Single and paired edits to a minibinder against a DUF305 protein

The starting design is an 86-residue minibinder with three helices, whose first and third helices lie against a DUF305 domain-containing protein from Campylobacterales. All structures and effects described here are computed predictions, not measurements.

Target sequence: MKNILLSCCVAAALAQVSMAKPHEHSSDSHAHSHATQAHQSPESAFIQEVLNLMHAPMMEAKFTESGNPNIDFLQNMIPHHKGAILSSQKLLQSKDLHPKLKKIAKAIISAQEKEIAYFTKLLRNEAQLRQEIDKEQYQQFVQQAKRDMQTMMQAMHKSSQESSSDDVQSAYMHSMIAHHQGAIDAAKQILSISNNATIKKIANAIIAAQESEIKEFRAMLADTRNSTR

Starting binder sequence: MTREEMEKAKFKQVLFAIKMFERINKDVDIEDLEKEDREKYYKYKAKLDEILEKYEAGEYTDEVYKEHHKVNNKAMELLIKLIWAV

Computed backbone of the complex, before any changes:
Amino acid sequence: MKNILLSCCVAAALAQVSMAKPHEHSSDSHAHSHATQAHQSPESAFIQEVLNLMHAPMMEAKFTESGNPNIDFLQNMIPHHKGAILSSQKLLQSKDLHPKLKKIAKAIISAQEKEIAYFTKLLRNEAQLRQEIDKEQYQQFVQQAKRDMQTMMQAMHKSSQESSSDDVQSAYMHSMIAHHQGAIDAAKQILSISNNATIKKIANAIIAAQESEIKEFRAMLADTRNSTR
Amino acid sequence: MTREEMEKAKFKQVLFAIKMFERINKDVDIEDLEKEDREKYYKYKAKLDEILEKYEAGEYTDEVYKEHHKVNNKAMELLIKLIWAV
């Protein structure tokens, strides 16, 4: 409540500064110290936006604990997919993408938009998702799912801090590998507990597609390293 | 990117960082952090409050922006431990 009001006040103040006078200091700060300069390049701000969009939907979404692991899997996968879509859409605004990465980013958007629509359709008919489950087994499922989300988010956050180059492609691929591994881990978890054929099919499709994309990202990252003379 | 586009991107990231920090803090209990981490959090929170006062006073410089990014990232590392706590 107080923090929301403060955010509004800061936004208004920043808008007034932008309107009142051109900001003379923003470009003339080339004399940044070496330790601080690496994080403030123009490409650094664009890279930060790409990475922030990747994890924002999961950070904003309430974690679903419905009592039904099939429902939880679908519900929690939606903000995960949304992050990949938003980040990929922002990446595609870059003028100089490797053609292979551009193709993969477009494929991620298309495939994961279709998956969200499909999950949403399934969630409208919860009776077909019903699964009886022991209370203790369900609690263990929720705890593991939460730990996996923490692990994924920590890996993505660390990737964004450890980017030492102004290369949005490398930053995107490193973070998306961690992001995809989180989806793979969730899919493997639901496979271990679900008795629903549709959920198992979805989980296997996620694993297959996202393992393939991770391999492509790692190959492109290795090629960039080898081609730097 | 043009100079104008770069300034617009920085402004977006400032607002994103402020909004996300506020949203996460609504959903977690800082007292659930271990003592050492809780003490670090309050130190970072105090620095973030000072940075917000600088923004409100019109001090929107690359130095303030970089300090905000650095301190906010440290605070978020601690908050990630709480978001999906069991």

In the first helix, binder F16, M20 and R23 cover the target stretch from N52 to E60. The third helix runs from target Q40 past H157 and ends with binder W84 among target M58, M59, F63, M149 and M153. The first two helices also touch the target's N-terminal segment. Each round edits the best design so far, called the reference, and is compared with it. Edit positions always refer to the binder.

Round 1 changes E to R at position 7, and computed binding is essentially unchanged. The glutamate has no lasting contact, and the arginine only grazes target K21. This first-helix site seems too peripheral for a charge reversal to matter, and the reference stays.

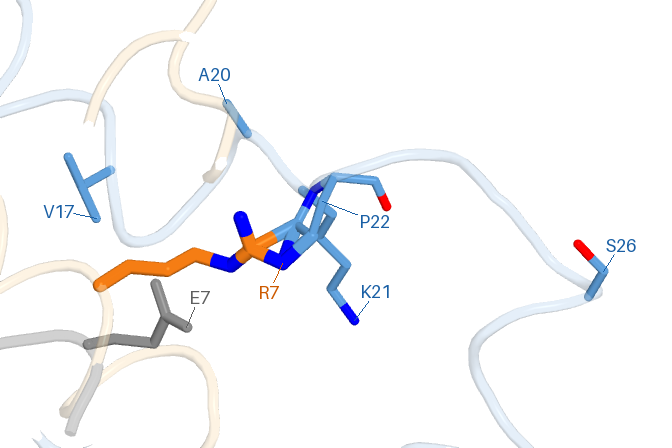
E to R at position 7 near target V17, K21 and P22, with the old side chain gray, the new one orange and target residues blue. The close-ups each come from a single predicted structure, whose polar contacts are dashed; the discussion ignores those that don't recur across predictions.

Round 2 changes W to Y at position 84, for a large predicted gain. The tyrosine keeps the packing against target F63, M149, Q150 and M153, gives up that against M59 and K146, and hydrogen-bonds to the backbone of target M58. A smaller ring with a hydroxyl plausibly suits a greasy pocket that offers a polar backbone partner. The pose also shifts: binder Q13 and F16 leave target N52, F16 settles on target M59 and E60, and binder K19 forms a salt bridge with E60. This design becomes the reference.

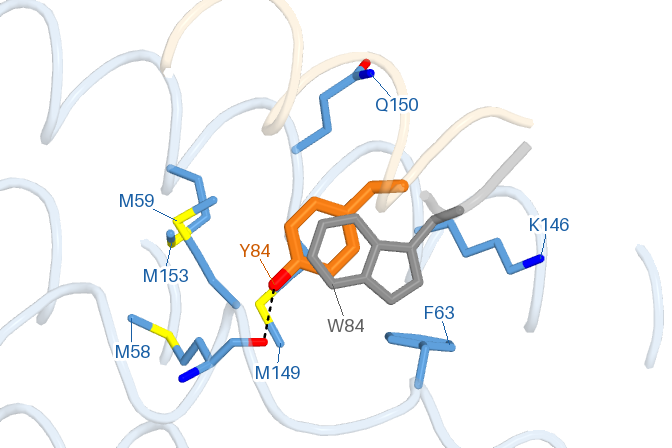
W to Y at position 84 among target M58, F63, M149 and M153, with the old binder laid onto the new pose.

Round 3 combines A to K at position 9 with R to Y at position 23, and the predicted effect is negative. Binder R23 had hydrogen-bonded to the backbone of target M59, E60 and A61. The binder now adopts a different pose, with Y23 against target N52 and M59, and the previously uninvolved position 9 forming a salt bridge with target D166. Losing the backbone bonds may be the cost, but neither edit is tested alone. Both are dropped.

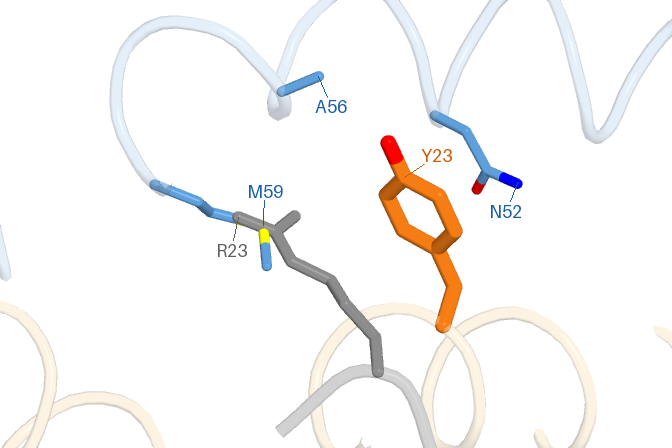
R to Y at position 23 with target N52, A56 and M59, the old binder laid onto the new pose.

Round 4 changes Y to L at position 84, which is predicted to destabilize the complex greatly. No reliable pose emerges. Leucine cannot reproduce the hydrogen bond to target M58 and lacks the broad ring that tyrosine and tryptophan both lay against target F63, M149 and M153. The pocket appears to need an aromatic residue, and Y84 stays.

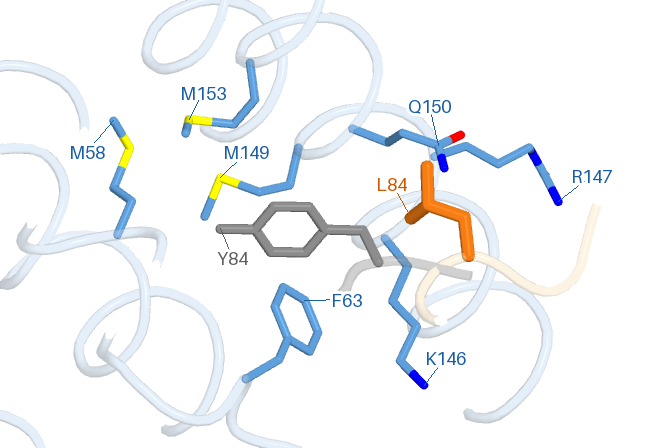
Y to L at position 84 near target M58, F63 and M153, with the variant laid onto the earlier pose.

Round 5 changes V to G at position 86, and computed binding goes down sharply. The valine, the binder's last residue, rests against target Q143, K146 and R147, whose long side chains offer nonpolar stems. Glycine removes that packing and loosens the chain end, which may explain why the binder can no longer be placed with confidence. The edit is discarded.

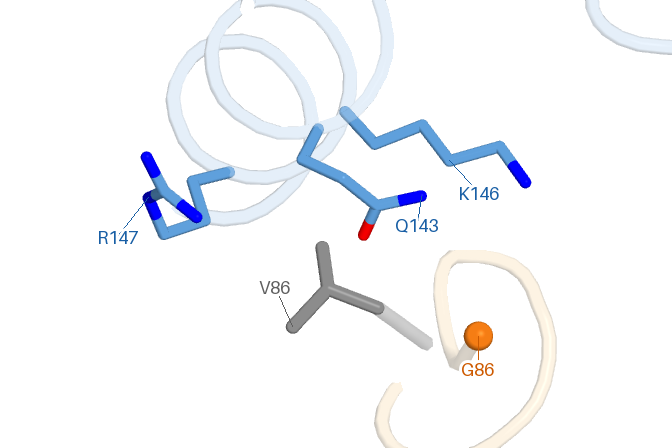
V to G at position 86 near target Q143, K146 and R147, with the variant laid onto the earlier pose.

Round 6 pairs Q to S at position 13 with Y to K at position 65, and the predicted effect is neutral. Position 13 only brushes the target with either residue. In the third helix, K65 still touches target Q40 but loses the tyrosine's contacts with A38 and H39, while binder H69 gains a hydrogen bond to target H39. These changes may offset each other, and the reference is unchanged.

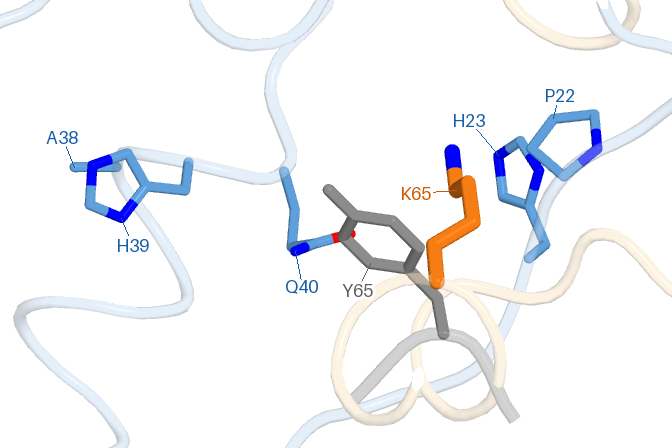
Y to K at position 65 beside target A38, H39 and Q40.

Round 7 changes M to K at position 1 and V to M at position 86, giving a large predicted loss. In the reference, these two chain ends rest on target A45 and on target Q143, K146 and R147, respectively. The variant has no dependable pose. A long methionine may fit poorly where valine sat, but the loss cannot be assigned to either edit, and neither is kept.

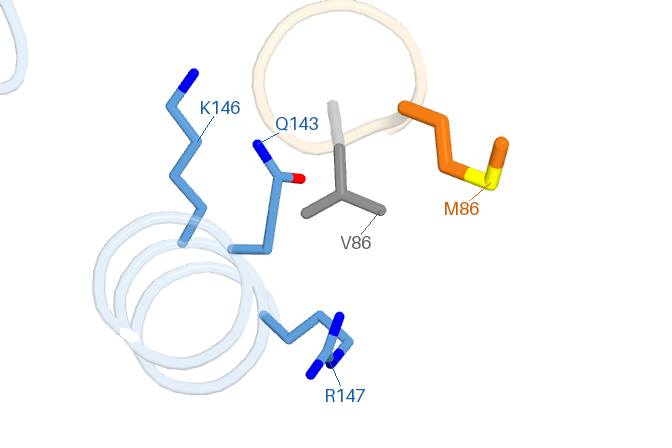
V to M at position 86 near target Q143, K146 and R147, with the variant laid onto the earlier pose.

Round 8 changes K to R at position 12, and the predicted effect is strongly negative. The lysine has no persistent contact, whereas the arginine forms a salt bridge with target E49 and approaches the like-charged target K90. As the pose shifts, binder M6 loses target P42, and binder F16 and M20 lose target E60. The new ion pair seems a poor trade for that packing, so K12 stays.

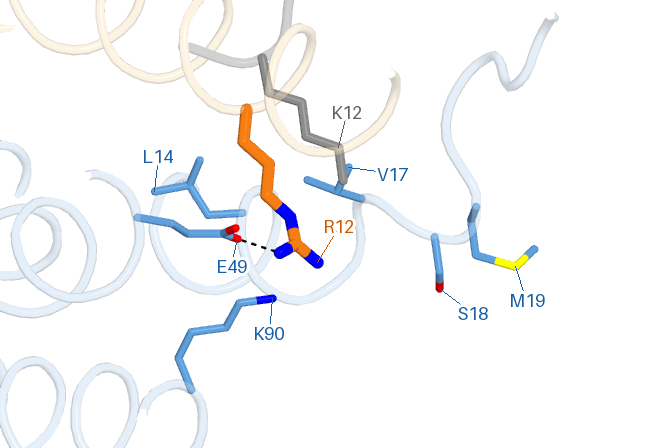
K to R at position 12 with target L14, V17, E49 and K90.

Round 9 changes V to Q at position 86, and computed binding falls steeply. The pose becomes uncertain, with no dependable replacement for the valine's packing on target Q143, K146 and R147. With the glycine and methionine variants, this suggests that the site prefers a compact, branched, nonpolar side chain despite its polar surroundings. Valine is retained.

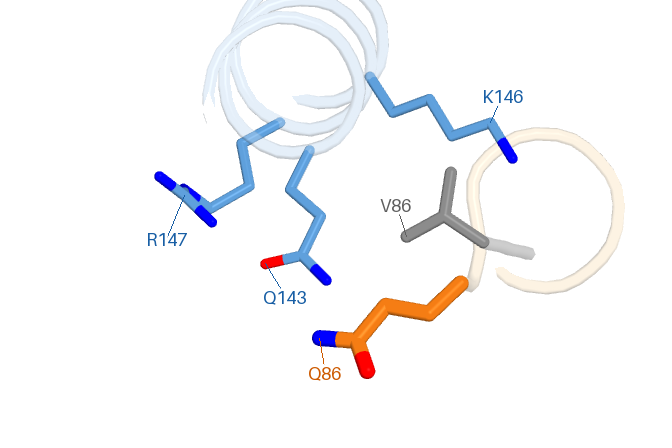
V to Q at position 86 beside target Q143, K146 and R147.

Round 10 changes V to L at position 14 and is predicted to stabilize the complex. Neither residue makes lasting contact with the target, but the pose adjusts and binder K10 gains a hydrogen bond to target Q48. Leucine favors helices more than valine does, so it may act indirectly by steadying or repositioning the first helix. This design becomes the reference.

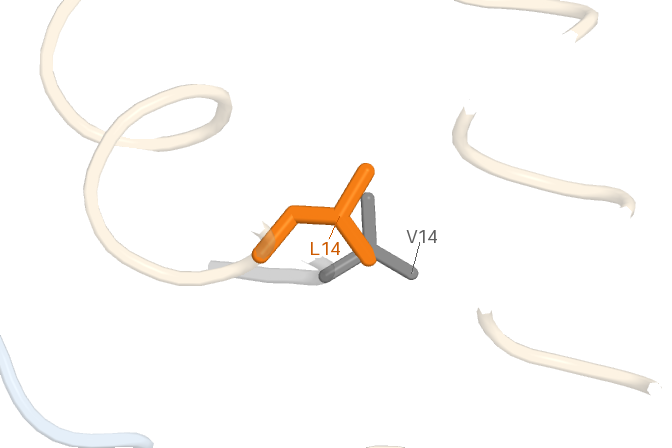
V to L at position 14, with no target residue close enough to be drawn.

Round 11 changes K to P at position 12, for a predicted loss. The proline only skims target A13, where the lysine had no stable partner. Binder M1 loses target F46, and binder M6 loses target S41 and P42. Proline interrupts helical hydrogen bonding and may displace the start of the helix, whose hold on target P42 also lapsed with arginine here. The edit is dropped.

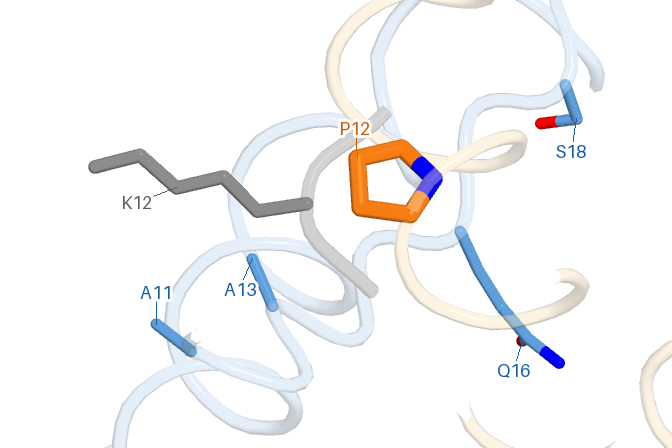
K to P at position 12 near target A11, A13 and Q16.

Round 12 changes R to K at position 3, with no appreciable predicted effect. The arginine lightly touches target Q40 and P42, and the lysine has no regular contact. The charge is conserved and the lost contacts were marginal, so little seems to depend on the choice. The reference stands.

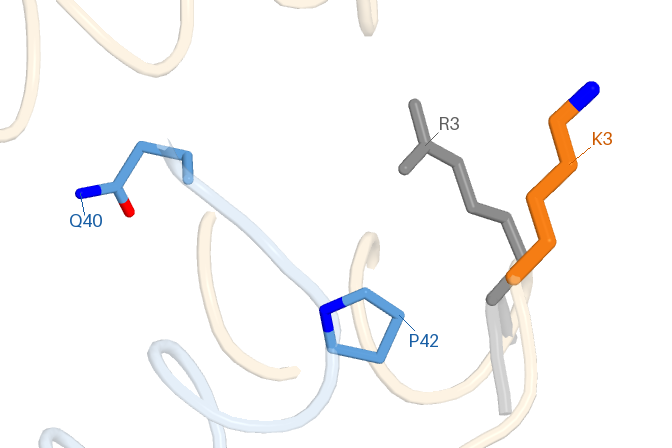
R to K at position 3 near target Q40 and P42.

Round 13 changes K to Y at position 19, and computed binding holds level. The salt bridge with target E60 gives way to packing against target V10 and L14. Either the new nonpolar contact compensates or the ion pair contributes little. K19 remains in the reference.

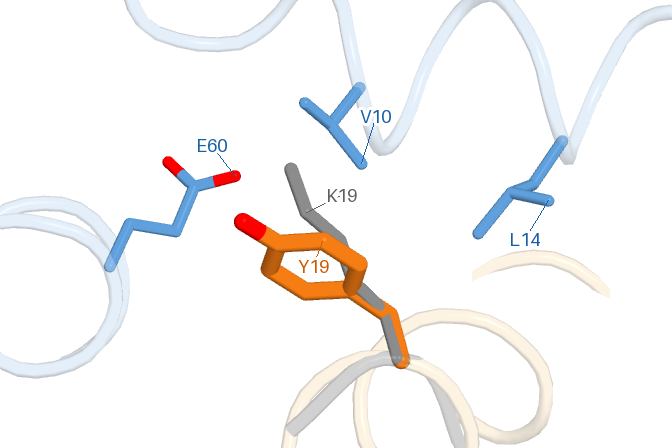
K to Y at position 19 with target V10, L14 and E60, the old binder laid onto the new pose.

Round 14 changes F to N at position 16, and computed binding goes down. The phenyl ring covers target A56, M59 and E60, while the small polar asparagine holds no contact. The shifted pose also loses the bonds from binder K19 to target E60 and from binder Y84 to target M58. New contacts with target H157 and K146 apparently fall short of replacing these, and F16 is kept.

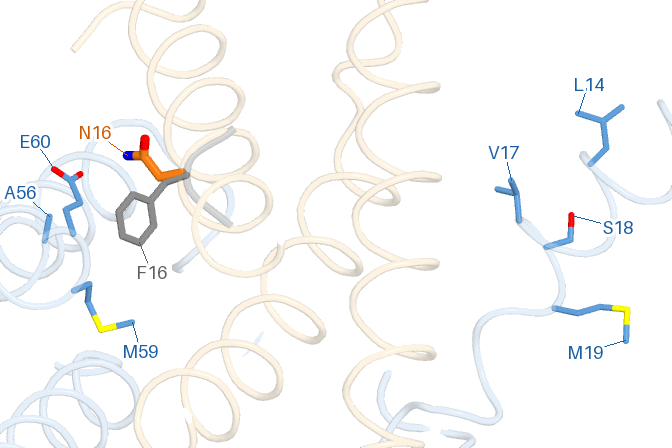
F to N at position 16 with target A56, M59 and E60.

Round 15 combines K to E at position 8 with F to Y at position 11, and the predicted effect is positive. Neither first-helix position maintains contact with the target before or after. The pose moves somewhat, but the contacts do not explain the gain, and neither edit can be credited alone. Both enter the reference.

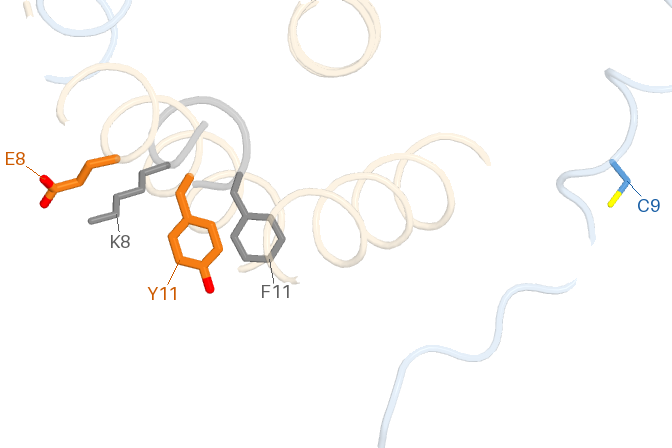
F to Y at position 11 and K to E at position 8, with target C9.

Round 16 changes A to I at position 46, yielding neither a predicted gain nor a loss. This second-helix position stays out of regular contact with the target, so the added nonpolar bulk apparently has nothing there to engage. The edit is not adopted.

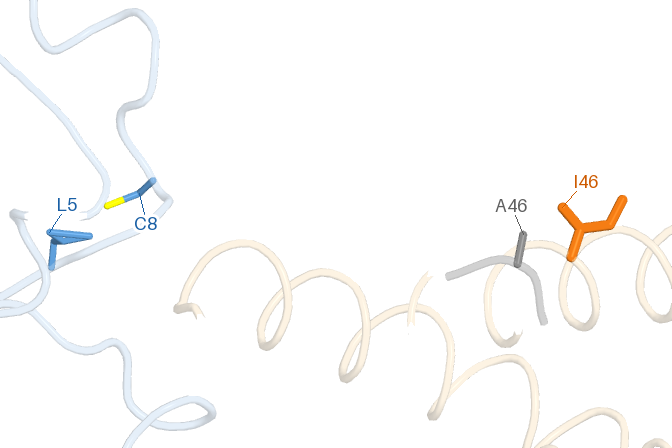
A to I at position 46 with target L5 and C8.

Round 17 pairs M to R at position 1 with R to Q at position 23, and computed binding stays about the same. Binder R1 keeps the methionine's contact with target F46, exchanges A45 for P42, and forms a salt bridge with target E43. Binder Q23 retains the backbone hydrogen bond to target E60 but not the one to M59. Both edits may be tolerated, or their effects may cancel. Neither is carried forward.

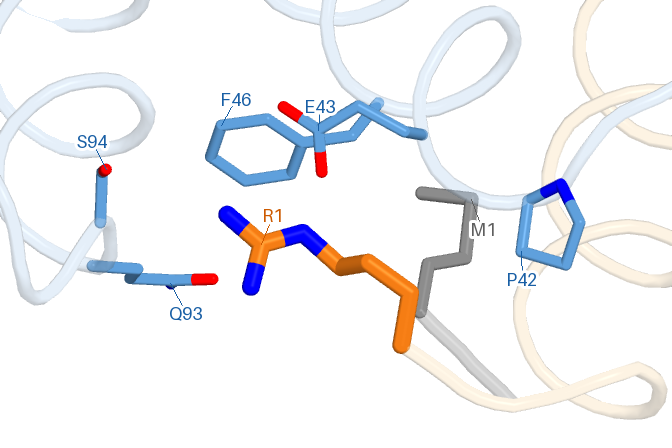
M to R at position 1 with target P42, E43 and F46, the old binder laid onto the new pose.

Round 18 changes Y to F at position 65, and the predicted effect is negligible. Both rings lie against target Q40, so the hydroxyl appears dispensable here. The reference keeps its tyrosine.

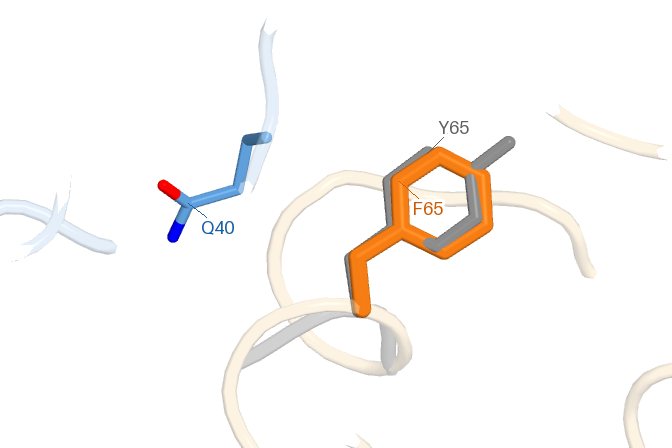
Y to F at position 65 beside target Q40.

The best design overall is the reference from round 15. It carries W to Y at position 84, V to L at position 14, K to E at position 8 and F to Y at position 11. Its interface is modelled with confidence, and its predicted gain over the start is large.

Final binder sequence: MTREEMEEAKYKQLLFAIKMFERINKDVDIEDLEKEDREKYYKYKAKLDEILEKYEAGEYTDEVYKEHHKVNNKAMELLIKLIYAV

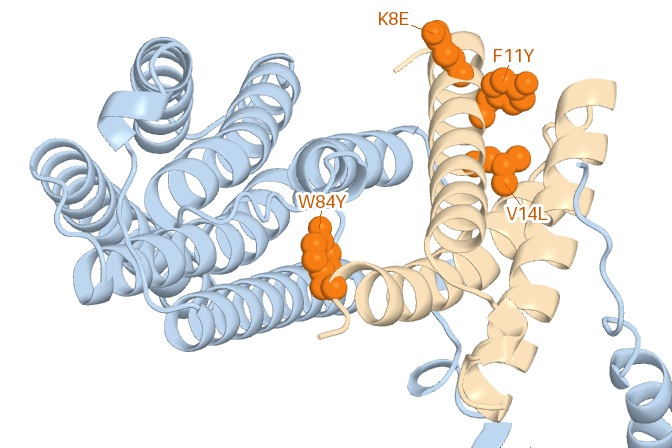
The whole final complex, with the target pale blue, the binder pale orange and side chains that differ from the start as orange spheres.

The predictions favor a binder that covers the methionine-rich surface around target M58, M59, M149 and M153. Binder position 84 does best with tyrosine, which supplies both an aromatic ring and a hydrogen bond to the target backbone, and position 86 with a compact valine beside target Q143. Position 16 favors a large nonpolar ring over target A56, M59 and E60, and binder M20, M76, L79, I80 and I83 extend the nonpolar face. A hydrogen-bond donor at position 23 appears useful for the backbone of target E60, although the evidence comes from paired edits. At the other end, binder M6 and K10 engage the target from Q40 to Q48.

Away from direct contact, the predictions favor L14 and the pair E8 and Y11 in the binder, while positions 3, 7, 19, 46 and 65 tolerate the replacements tried. They argue against leucine at 84, glycine or glutamine at 86, asparagine at 16, and arginine or proline at 12. An added salt bridge is no assurance of better computed binding on this target, particularly when existing packing is lost along the way.